# Mutating a minibinder against holo-ACP synthase

The starting design is a helical minibinder of 83 residues that lays its third helix against holo-ACP synthase from Neisseriaceae. Every structure and every effect on binding described here comes from computation, with nothing measured at the bench.

Target sequence: MIYGIGTDLVRIDRIAKMCKSYGGNAVAKKILSRVEALEWPSATNPVTFLAKRFAAKEAFAKAVHTGLRSPVTLRHIGIGHNALGRPEFILEKPLAQWIEEKNIGSIHLSLSDEDNHIIAFVVAEYAK

Starting design: NNVTPKEKKEDRAILKYMKKLFEEFLGSGKLDLKSRLRVGKKLRKARAKIKDGYLKLAAKFIIYYVQDGDFDEAAKSINKMLQ

Backbone model:
């Protein structure tokens, strides 16, 4: 049973402009979780790396019906990849506990990109 | 996004208003999570009126800084947008 869905569309060039204005590391520090911060220095395309994660986290926040507000924060929402190379969420402890309290189960992520745009799509299920 | 000179003026006025809301919030002395979320709601209403896509994105990050209690970063970000 679906708890919620969320989508977000992000223009890569606006993330690029933010990185130019504030510095790429400063933008990364705001967007990224701890697990992602470890991956960040080796990102092949740093701007696209940030844009995908930002879009995914905005979509996540919509799927759980809160928007980005504590404990649903950019820092608490991590994105990694499973053995098949597919993106998956890695939640920091305060957010994982909140998700359990809300009776939310599996949270699915799909990303697509074309030229200057990233679309993120998130489906959250009830735990049962 | 290409915005008209009038829209640029309006967007700048909205950013100045958001700065005023933030400064009044800081001066209130009530900086707990409930209060940060309350001012965040007001900031989101103001942000909704911004026409320039980049400024609208940058304003979103300011709101996230305020709600997370990162007030130094919020101040730096809003002042940079108004330069």
């Amino acid at each position: 049973m679906i708890y919620g869905i969320g989508t977000d569309l992000v223009r890569i060039d606006r993330i690029a402009k933010m990185c130019k204005s504030y510095g790429g590391n400063a933008v990364a520090k705001k967007i990224l979780s701890r697990v992602e911060a470890l991956e960040w220095p080796s990102a092949t395309n740093p701007v696209t790396f940030l844009a995908k994660r930002f879009a995914a986290k905005e979509a996540f926040a919509k799927a759980v019906h809160t928007g980005l507000r504590s404990p649903v924060t950019l820092r608490h929402i991590g994105i990694g990849h499973n053995a098949l190379g597919r993106p998956e969420f890695i939640l920091e402890k305060p957010l994982a506990q909140w998700i359990e309290e809300k009776n939310i189960g599996s949270i699915h992520l799909s990303l697509s990109d074309e030229d200057n745009h990233i679309i993120a799509f998130v489906v959250a299920e009830y735990a049962k | 996004n290409n915005v008209t000179p009038k829209e640029k003026k309006e967007d700048r006025a909205i950013l100045k208003y958001m700065k005023k809301l933030f400064e009044e919030f800081l001066g209130s002395g009530k900086l707990d999570l409930k209060s940060r979320l309350r001012v965040g709601k007001k900031l989101r209403k103001a942000r909704a009126k911004i026409k320039d896509g980049y400024l609208k994105l940058a304003a979103k990050f300011i709101i996230y800084y305020v709600q997370d209690g990162d007030f130094d970063e919020a101040a730096k970000s809003i002042n940079k947008m108004l330069q």

Along helix 3, the binder's Tyr54, Leu57, Phe61 and Tyr64 cover a largely hydrophobic surface that includes the target's Met18, Ile31, Phe54 and Leu68. Binder Lys60 and Tyr64 make polar contacts with target Glu58, while binder Asp68 and Asp70 form salt bridges with target Lys30. On the flanks, helix 2 meets the target's loop at Arg69 and Ser70, and helix 4 reaches the target's Ser21 and Tyr22.

Each variant is made from the best design so far, the incumbent, and compared with it.

## p.Gly53Trp

With p.Gly53Trp, predicted affinity is much lower. The binder's Gly53, in helix 3, only grazes target Arg14, and with tryptophan there the binder has no reliable modelled placement. Glycine may leave room for a close approach that a bulky indole ring blocks.

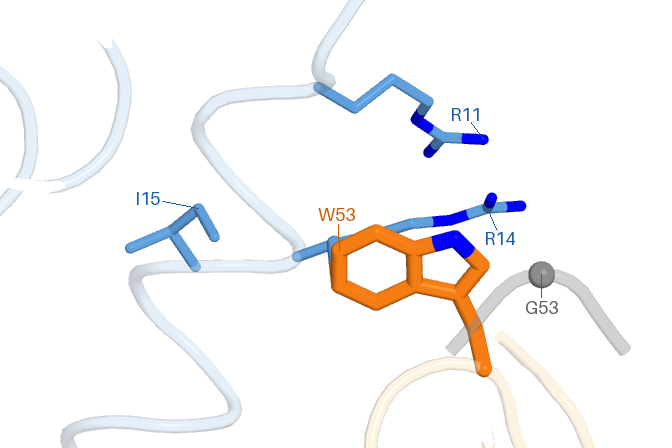
Close-up of p.Gly53Trp, with the old residue in gray, the new side chain in orange and the target's Arg11, Arg14 and Ile15 in blue. Each close-up shows one of several predicted models, with close polar atoms joined by dashes; the text counts only contacts that most of the models share.

## p.Asp70Ser

The mutation p.Asp70Ser is predicted to weaken binding sharply. In the loop after helix 3, binder Asp70 pairs with target Lys30, whereas the short, neutral serine makes no lasting contact. Packing shifts too: binder Phe61 gains target Leu74, but binder Tyr64 and Lys80 no longer rest against target Phe54 and Ser21, respectively. The missing charge is the likeliest cause.

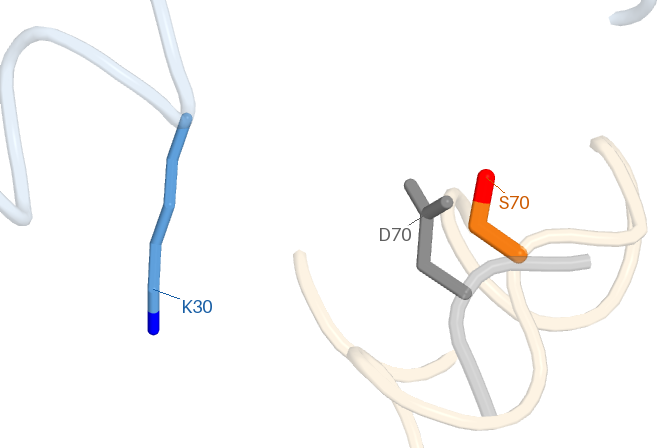
The site of p.Asp70Ser, with the target's Lys30.

## p.Leu33Arg and p.Asp70Gln

Combining p.Leu33Arg with p.Asp70Gln gives far lower predicted affinity. In helix 2, the binder trades leucine's packing against target Ser70 for a hydrogen bond from arginine to that residue's backbone. Binder Gln70 loses the salt bridge to target Lys30, and binder Tyr64 again leaves target Phe54. Neither mutation is isolated, but the result fits a need for negative charge at binder position 70.

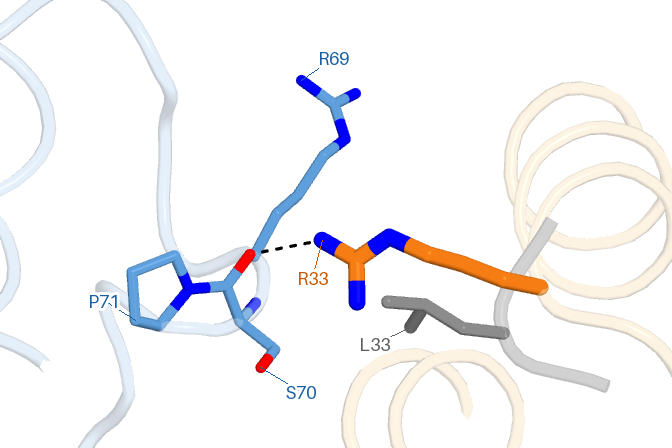
A view of p.Leu33Arg beside the target's Arg69, Ser70 and Pro71.

## p.Ile14Thr

Predicted affinity is essentially unchanged by p.Ile14Thr. Neither side chain at this helix 1 position keeps in contact with the target. Elsewhere, binder Tyr54 gains packing against target Arg14, and the backbone of binder Ser77 hydrogen-bonds to target Tyr22, without evident benefit. The starting design remains the incumbent.

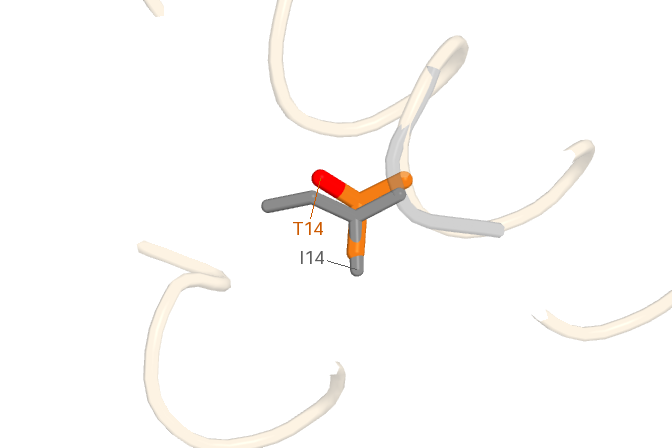
The site of p.Ile14Thr, with no target residue near enough to draw.

## p.Phe61Ile

A large predicted loss of affinity follows p.Phe61Ile. The binder's Phe61 sits midway along helix 3, its ring nestled among target Met18, Lys30, Ile31 and Phe54. The isoleucine variant yields no dependable model of the complex. Although still hydrophobic, a shorter, branched side chain probably cannot fill the space of the flat ring.

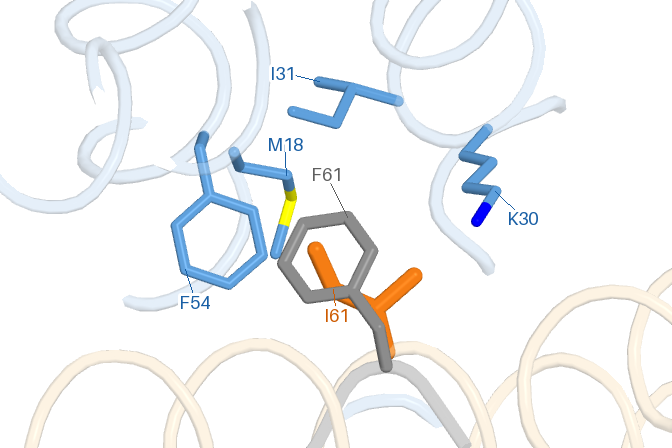
The mutation p.Phe61Ile amid the target's Met18, Lys30, Ile31 and Phe54.

## p.Tyr54Trp

Enlarging an aromatic side chain with p.Tyr54Trp is predicted to weaken binding greatly. Binder Tyr54, early in helix 3, lies against target Lys17 and Met18. With tryptophan, the binder's position becomes uncertain, perhaps because the wider ring fits poorly against this target helix or because the hydroxyl is missed.

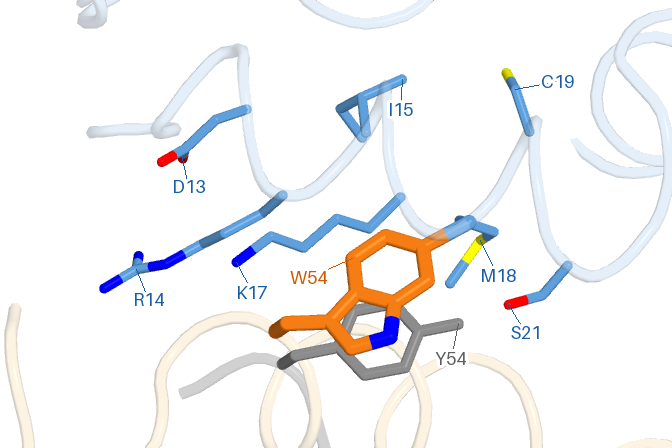
A view of p.Tyr54Trp with nearby target residues, including Arg14, Lys17, Met18 and Ser21.

## p.Gly53Ala and p.Lys80Arg

Predicted affinity falls steeply when p.Gly53Ala and p.Lys80Arg come together. Binder Lys80, in helix 4, rests against target Ser21 and Tyr22 and hydrogen-bonds to the serine's backbone. Arginine keeps the charge but has a broader tip, while alanine adds a methyl group near target Arg14. Either could crowd the interface, but no trustworthy bound arrangement emerges to show which.

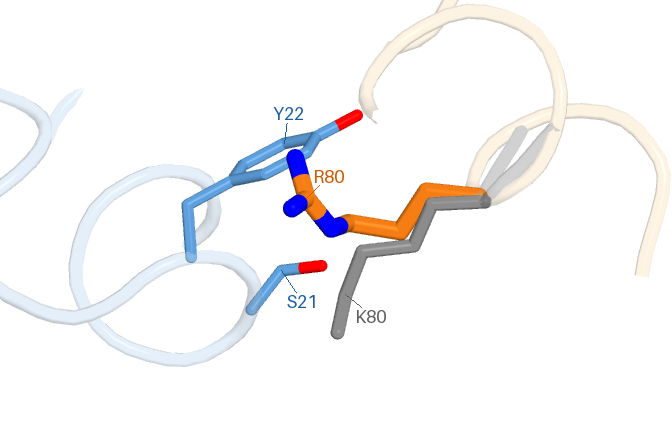
The mutation p.Lys80Arg, overlaid on the earlier design's pose, with the target's Ser21 and Tyr22.

## p.Glu73Pro

With p.Glu73Pro, predicted affinity is higher. Neither glutamate nor proline at this binder position makes a steady contact with the target, so contacts do not explain the gain. The site lies near the start of helix 4, where proline is often tolerated and might stiffen the junction with the preceding loop. This variant becomes the incumbent, carrying Pro73 forward.

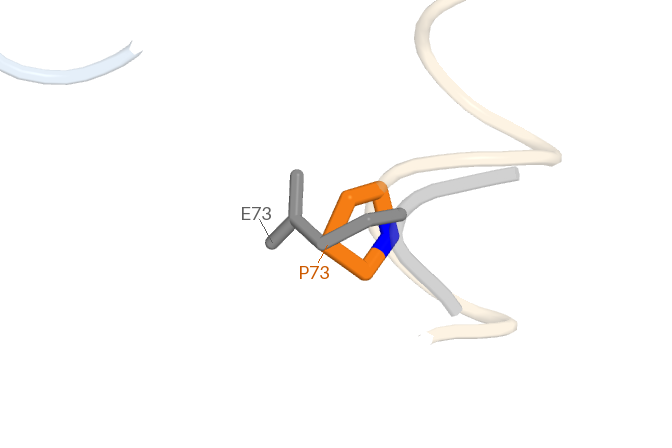
The site of p.Glu73Pro, with no target residue close enough to show.

## p.Leu57Ile and p.Ser77Thr

The pair p.Leu57Ile and p.Ser77Thr is predicted to weaken binding severely. Binder Leu57, in helix 3, fits against target Arg14, Met18 and Phe54, while binder Ser77, in helix 4, just brushes target Tyr22. The variant cannot be placed with confidence. Both mutations add a branch next to the backbone, which may disturb the helices or their fit, though their effects cannot be separated.

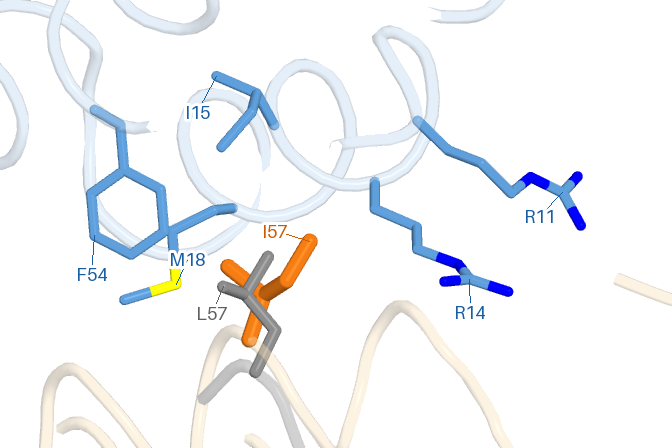
The mutation p.Leu57Ile among the target's Arg11, Arg14, Ile15, Met18 and Phe54.

## p.Ala58Met

Predicted affinity is lower with p.Ala58Met. In helix 3, binder Ala58 hardly reaches target Met18 and Tyr22, and methionine packs against both. However, binder Lys80 loses its packing against target Ser21. The longer side chain may win its contacts by nudging neighbouring surfaces apart.

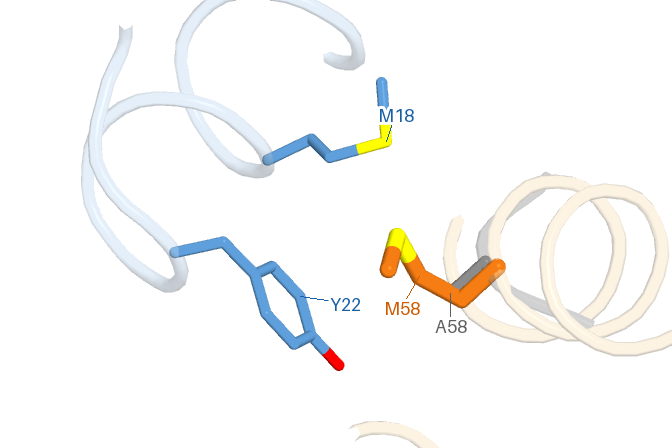
A view of p.Ala58Met with the target's Met18 and Tyr22.

## p.Leu57Thr and p.Ala58Tyr

Together, p.Leu57Thr and p.Ala58Tyr give much lower predicted affinity. The bound arrangement is unresolved, and either mutation could be responsible. Threonine offers less hydrophobic surface to target Arg14, Met18 and Phe54 than leucine does, and tyrosine puts a large ring near target Met18 and Tyr22, where methionine is already unfavorable.

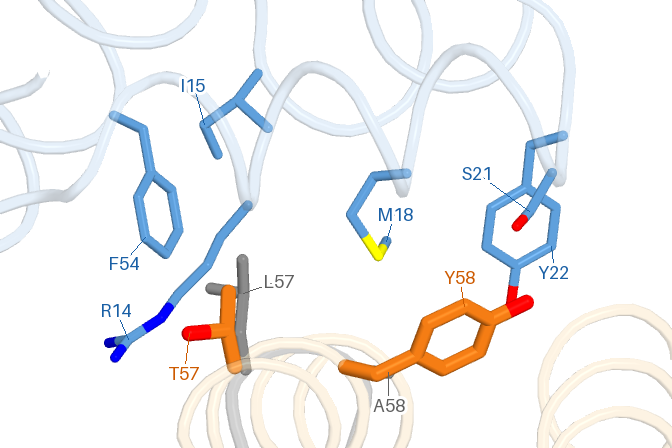
The mutations p.Leu57Thr and p.Ala58Tyr, with target residues including Arg14, Met18, Tyr22 and Phe54.

## p.Gly53Asn and p.Asp68Gln

Binding is predicted to be far weaker with p.Gly53Asn and p.Asp68Gln. At one end of helix 3, asparagine adds bulk near target Arg14. At the other, glutamine removes the charge that pairs binder Asp68 with target Lys30. Both are plausible liabilities, and the variant has no convincing docked position.

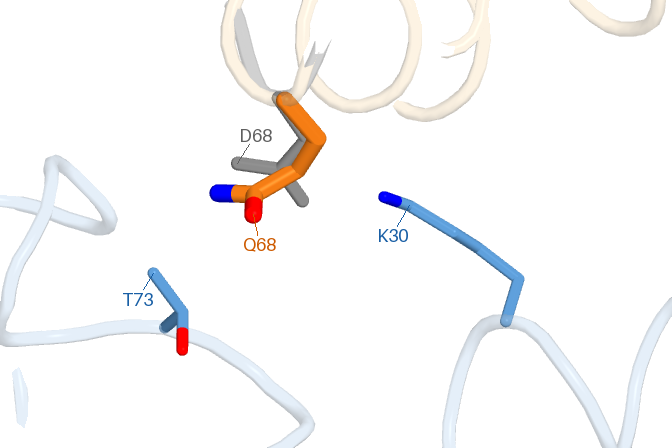
The mutation p.Asp68Gln, superimposed on the earlier design's pose, with the target's Lys30 and Thr73.

## p.Tyr64Phe

Removing a hydroxyl with p.Tyr64Phe lowers predicted affinity sharply. Binder Tyr64, in helix 3, hydrogen-bonds to target Glu58 and packs against target Phe54, Leu68 and Leu74, while its backbone bonds to target Lys30. Phenylalanine retains only the leucine contacts. Binder Lys60 also loses its packing against target Glu58, and binder Gln67 its bond to the backbone of target Leu68. The hydroxyl seems to help align this whole region.

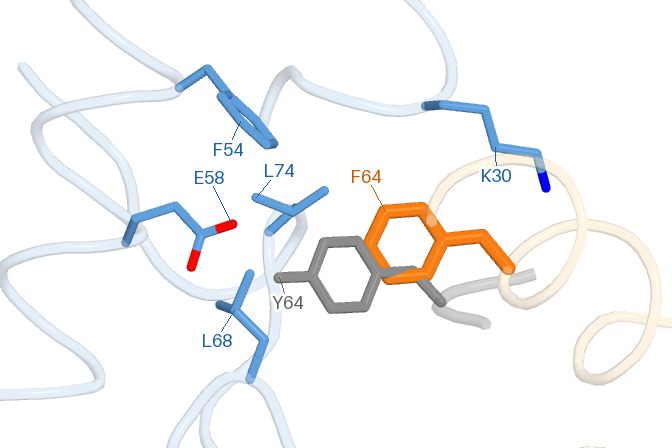
A view of p.Tyr64Phe with the target's Lys30, Phe54, Glu58, Leu68 and Leu74.

## p.Asp68Gly

The mutation p.Asp68Gly is predicted to weaken binding greatly. It deletes the binder carboxylate that this position offers to target Lys30, and the modelled complex becomes unreliable. The lost salt bridge probably matters, although flexible glycine may also loosen the end of helix 3.

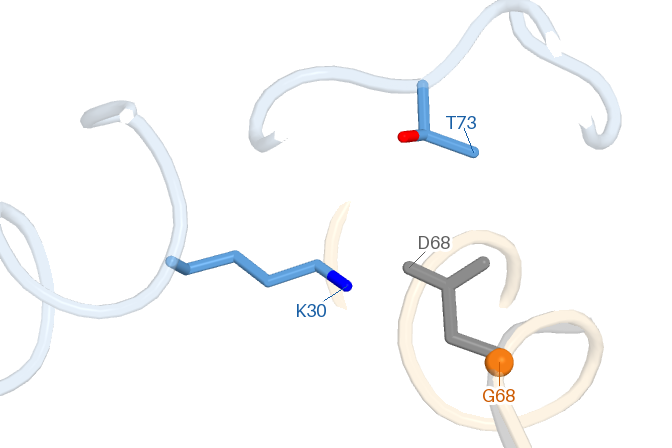
The mutation p.Asp68Gly, placed on the earlier design's pose, with the target's Lys30 and Thr73.

## p.Tyr64Gln

Predicted affinity is far lower with p.Tyr64Gln. Glutamine can form hydrogen bonds, but it has neither tyrosine's reach toward target Glu58 nor a ring to cover target Phe54, Leu68 and Leu74. No clear binding mode emerges. Alongside the phenylalanine result, this suggests that binder position 64 needs both ring and hydroxyl.

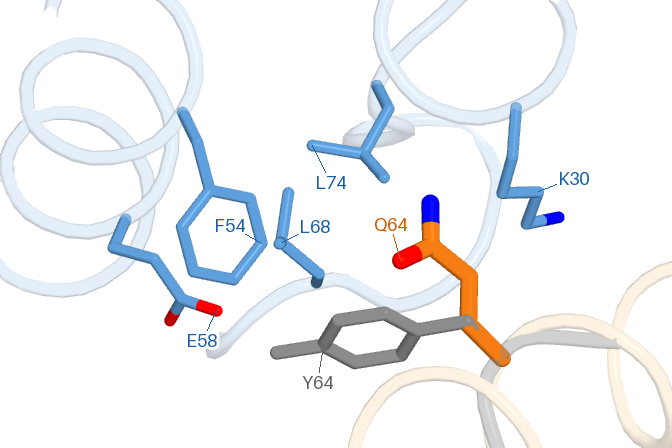
The mutation p.Tyr64Gln, overlaid on the earlier design's pose, with the target's Lys30, Phe54, Glu58, Leu68 and Leu74.

## p.Leu37Glu and p.Asp70Glu

The pair p.Leu37Glu and p.Asp70Glu is predicted to strengthen binding. In helix 2, binder Glu37 only skims target Arg69, as leucine does in the incumbent, and binder Glu70 preserves the salt bridge to target Lys30. These similar contacts leave the gain unexplained. An acid near the arginine may add electrostatic attraction, or a longer acid may reach the lysine more comfortably. Both mutations join Pro73 in the new incumbent.

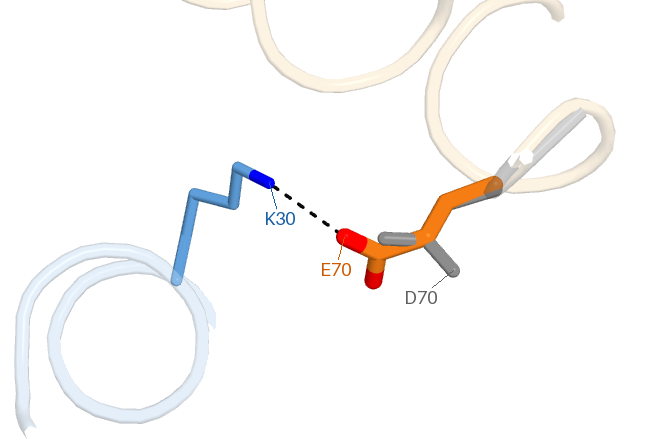
The site of p.Asp70Glu, with the target's Lys30.

## p.Glu37Ala and p.Tyr64Phe

With p.Glu37Ala and p.Tyr64Phe, predicted affinity is lower. Binder Ala37 loses the faint contact with target Arg69. Binder Phe64 packs against target Phe54, Leu68 and Leu74 but cannot hydrogen-bond to target Glu58. In helix 2, binder Arg44 settles against target Arg69 and binder Leu33 leaves target Ser70. The decline again fits a role for the tyrosine hydroxyl, though the lost acid may contribute.

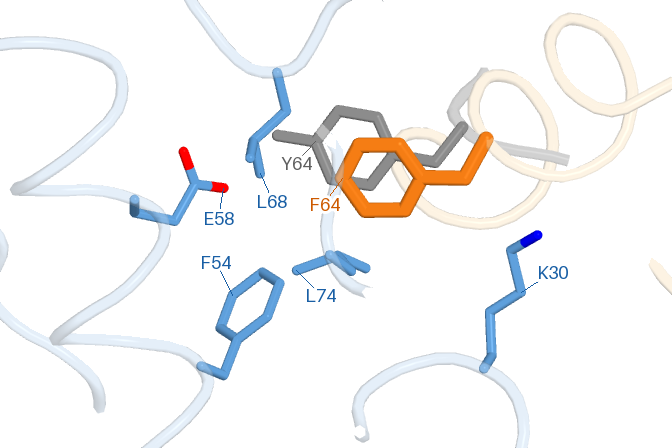
The mutation p.Tyr64Phe in this variant, with the target's Lys30, Phe54, Glu58, Leu68 and Leu74.

## p.Asn1Trp and p.Gln67Phe

A steep drop in predicted affinity accompanies p.Asn1Trp and p.Gln67Phe. In the incumbent, the binder's terminal Asn1 hydrogen-bonds to target Arg14, and its Gln67, in helix 3, to the backbone of target Leu68. With both amides replaced by large rings, the binder finds no well-defined position. Lost hydrogen bonds or added bulk at either site could account for this.

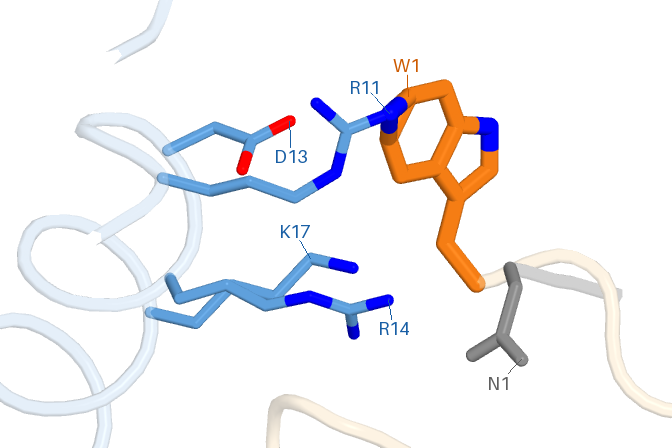
A view of p.Asn1Trp with the target's Arg11, Asp13, Arg14 and Lys17.

## p.Tyr54Asp

Binding is predicted to weaken greatly with p.Tyr54Asp. In the incumbent, binder Tyr54 lies across target Arg14, Lys17 and Met18 and hydrogen-bonds to target Ser21. Aspartate leaves the docking uncertain. Despite the positive charges nearby, a short acid apparently cannot replace a ring that packs along these side chains. The incumbent stays.

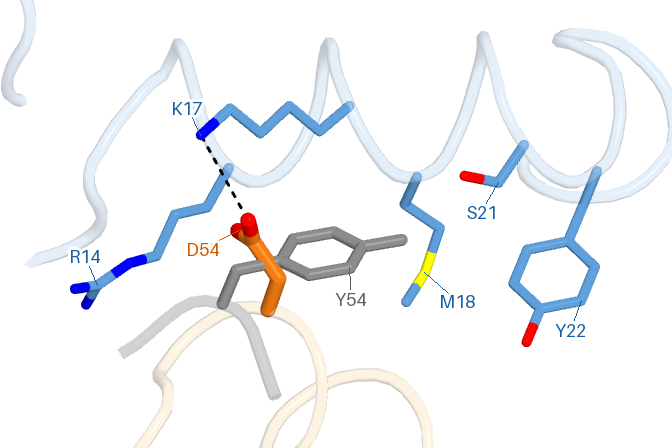
The mutation p.Tyr54Asp beside the target's Arg14, Lys17, Met18, Ser21 and Tyr22.

## The final design: p.Leu37Glu, p.Asp70Glu and p.Glu73Pro

The best design overall carries p.Leu37Glu, p.Asp70Glu and p.Glu73Pro. Its predicted affinity is much higher than the starting design's, and its interface is modelled with confidence. All three mutations lie outside helix 3.

Final design: NNVTPKEKKEDRAILKYMKKLFEEFLGSGKLDLKSRERVGKKLRKARAKIKDGYLKLAAKFIIYYVQDGEFDPAAKSINKMLQ

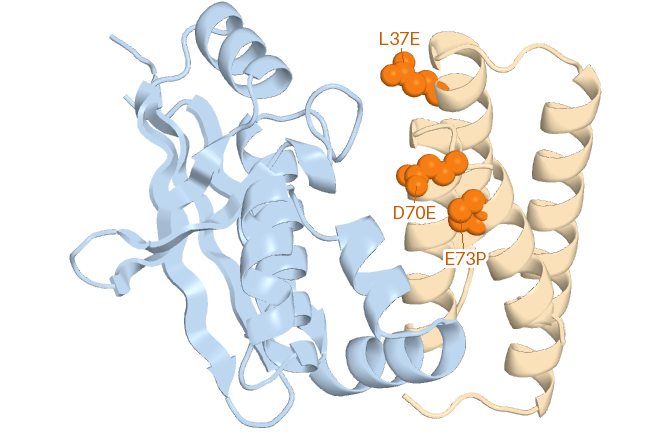
The whole final complex, with the target in pale blue, the binder in pale orange and side chains that differ from the start as orange spheres.

## What this target wants from a binder

The predictions favor an interface carried by helix 3, with binder Tyr54, Leu57 and Phe61 fitted closely around target Met18 and its neighbours. At binder position 64 they favor tyrosine, whose ring covers hydrophobic surface while its hydroxyl joins binder Lys60 in engaging target Glu58. Even similar side chains fare poorly at binder positions 54, 61 and 64. The case for keeping binder Leu57, Gln67 and Lys80 is less direct, resting on their contacts and on paired mutations.

Around this core, the predictions favor acids at binder positions 68 and 70, facing target Lys30. Glutamates at binder positions 37 and 70 are favored as a pair, and proline at 73 helps without any steady target contact.

The changes to avoid are neutralizing the acids that face target Lys30, reshaping the binder's aromatic anchors, and adding bulk at binder Gly53 or Ala58, where small residues appear to let helix 3 sit close to the target.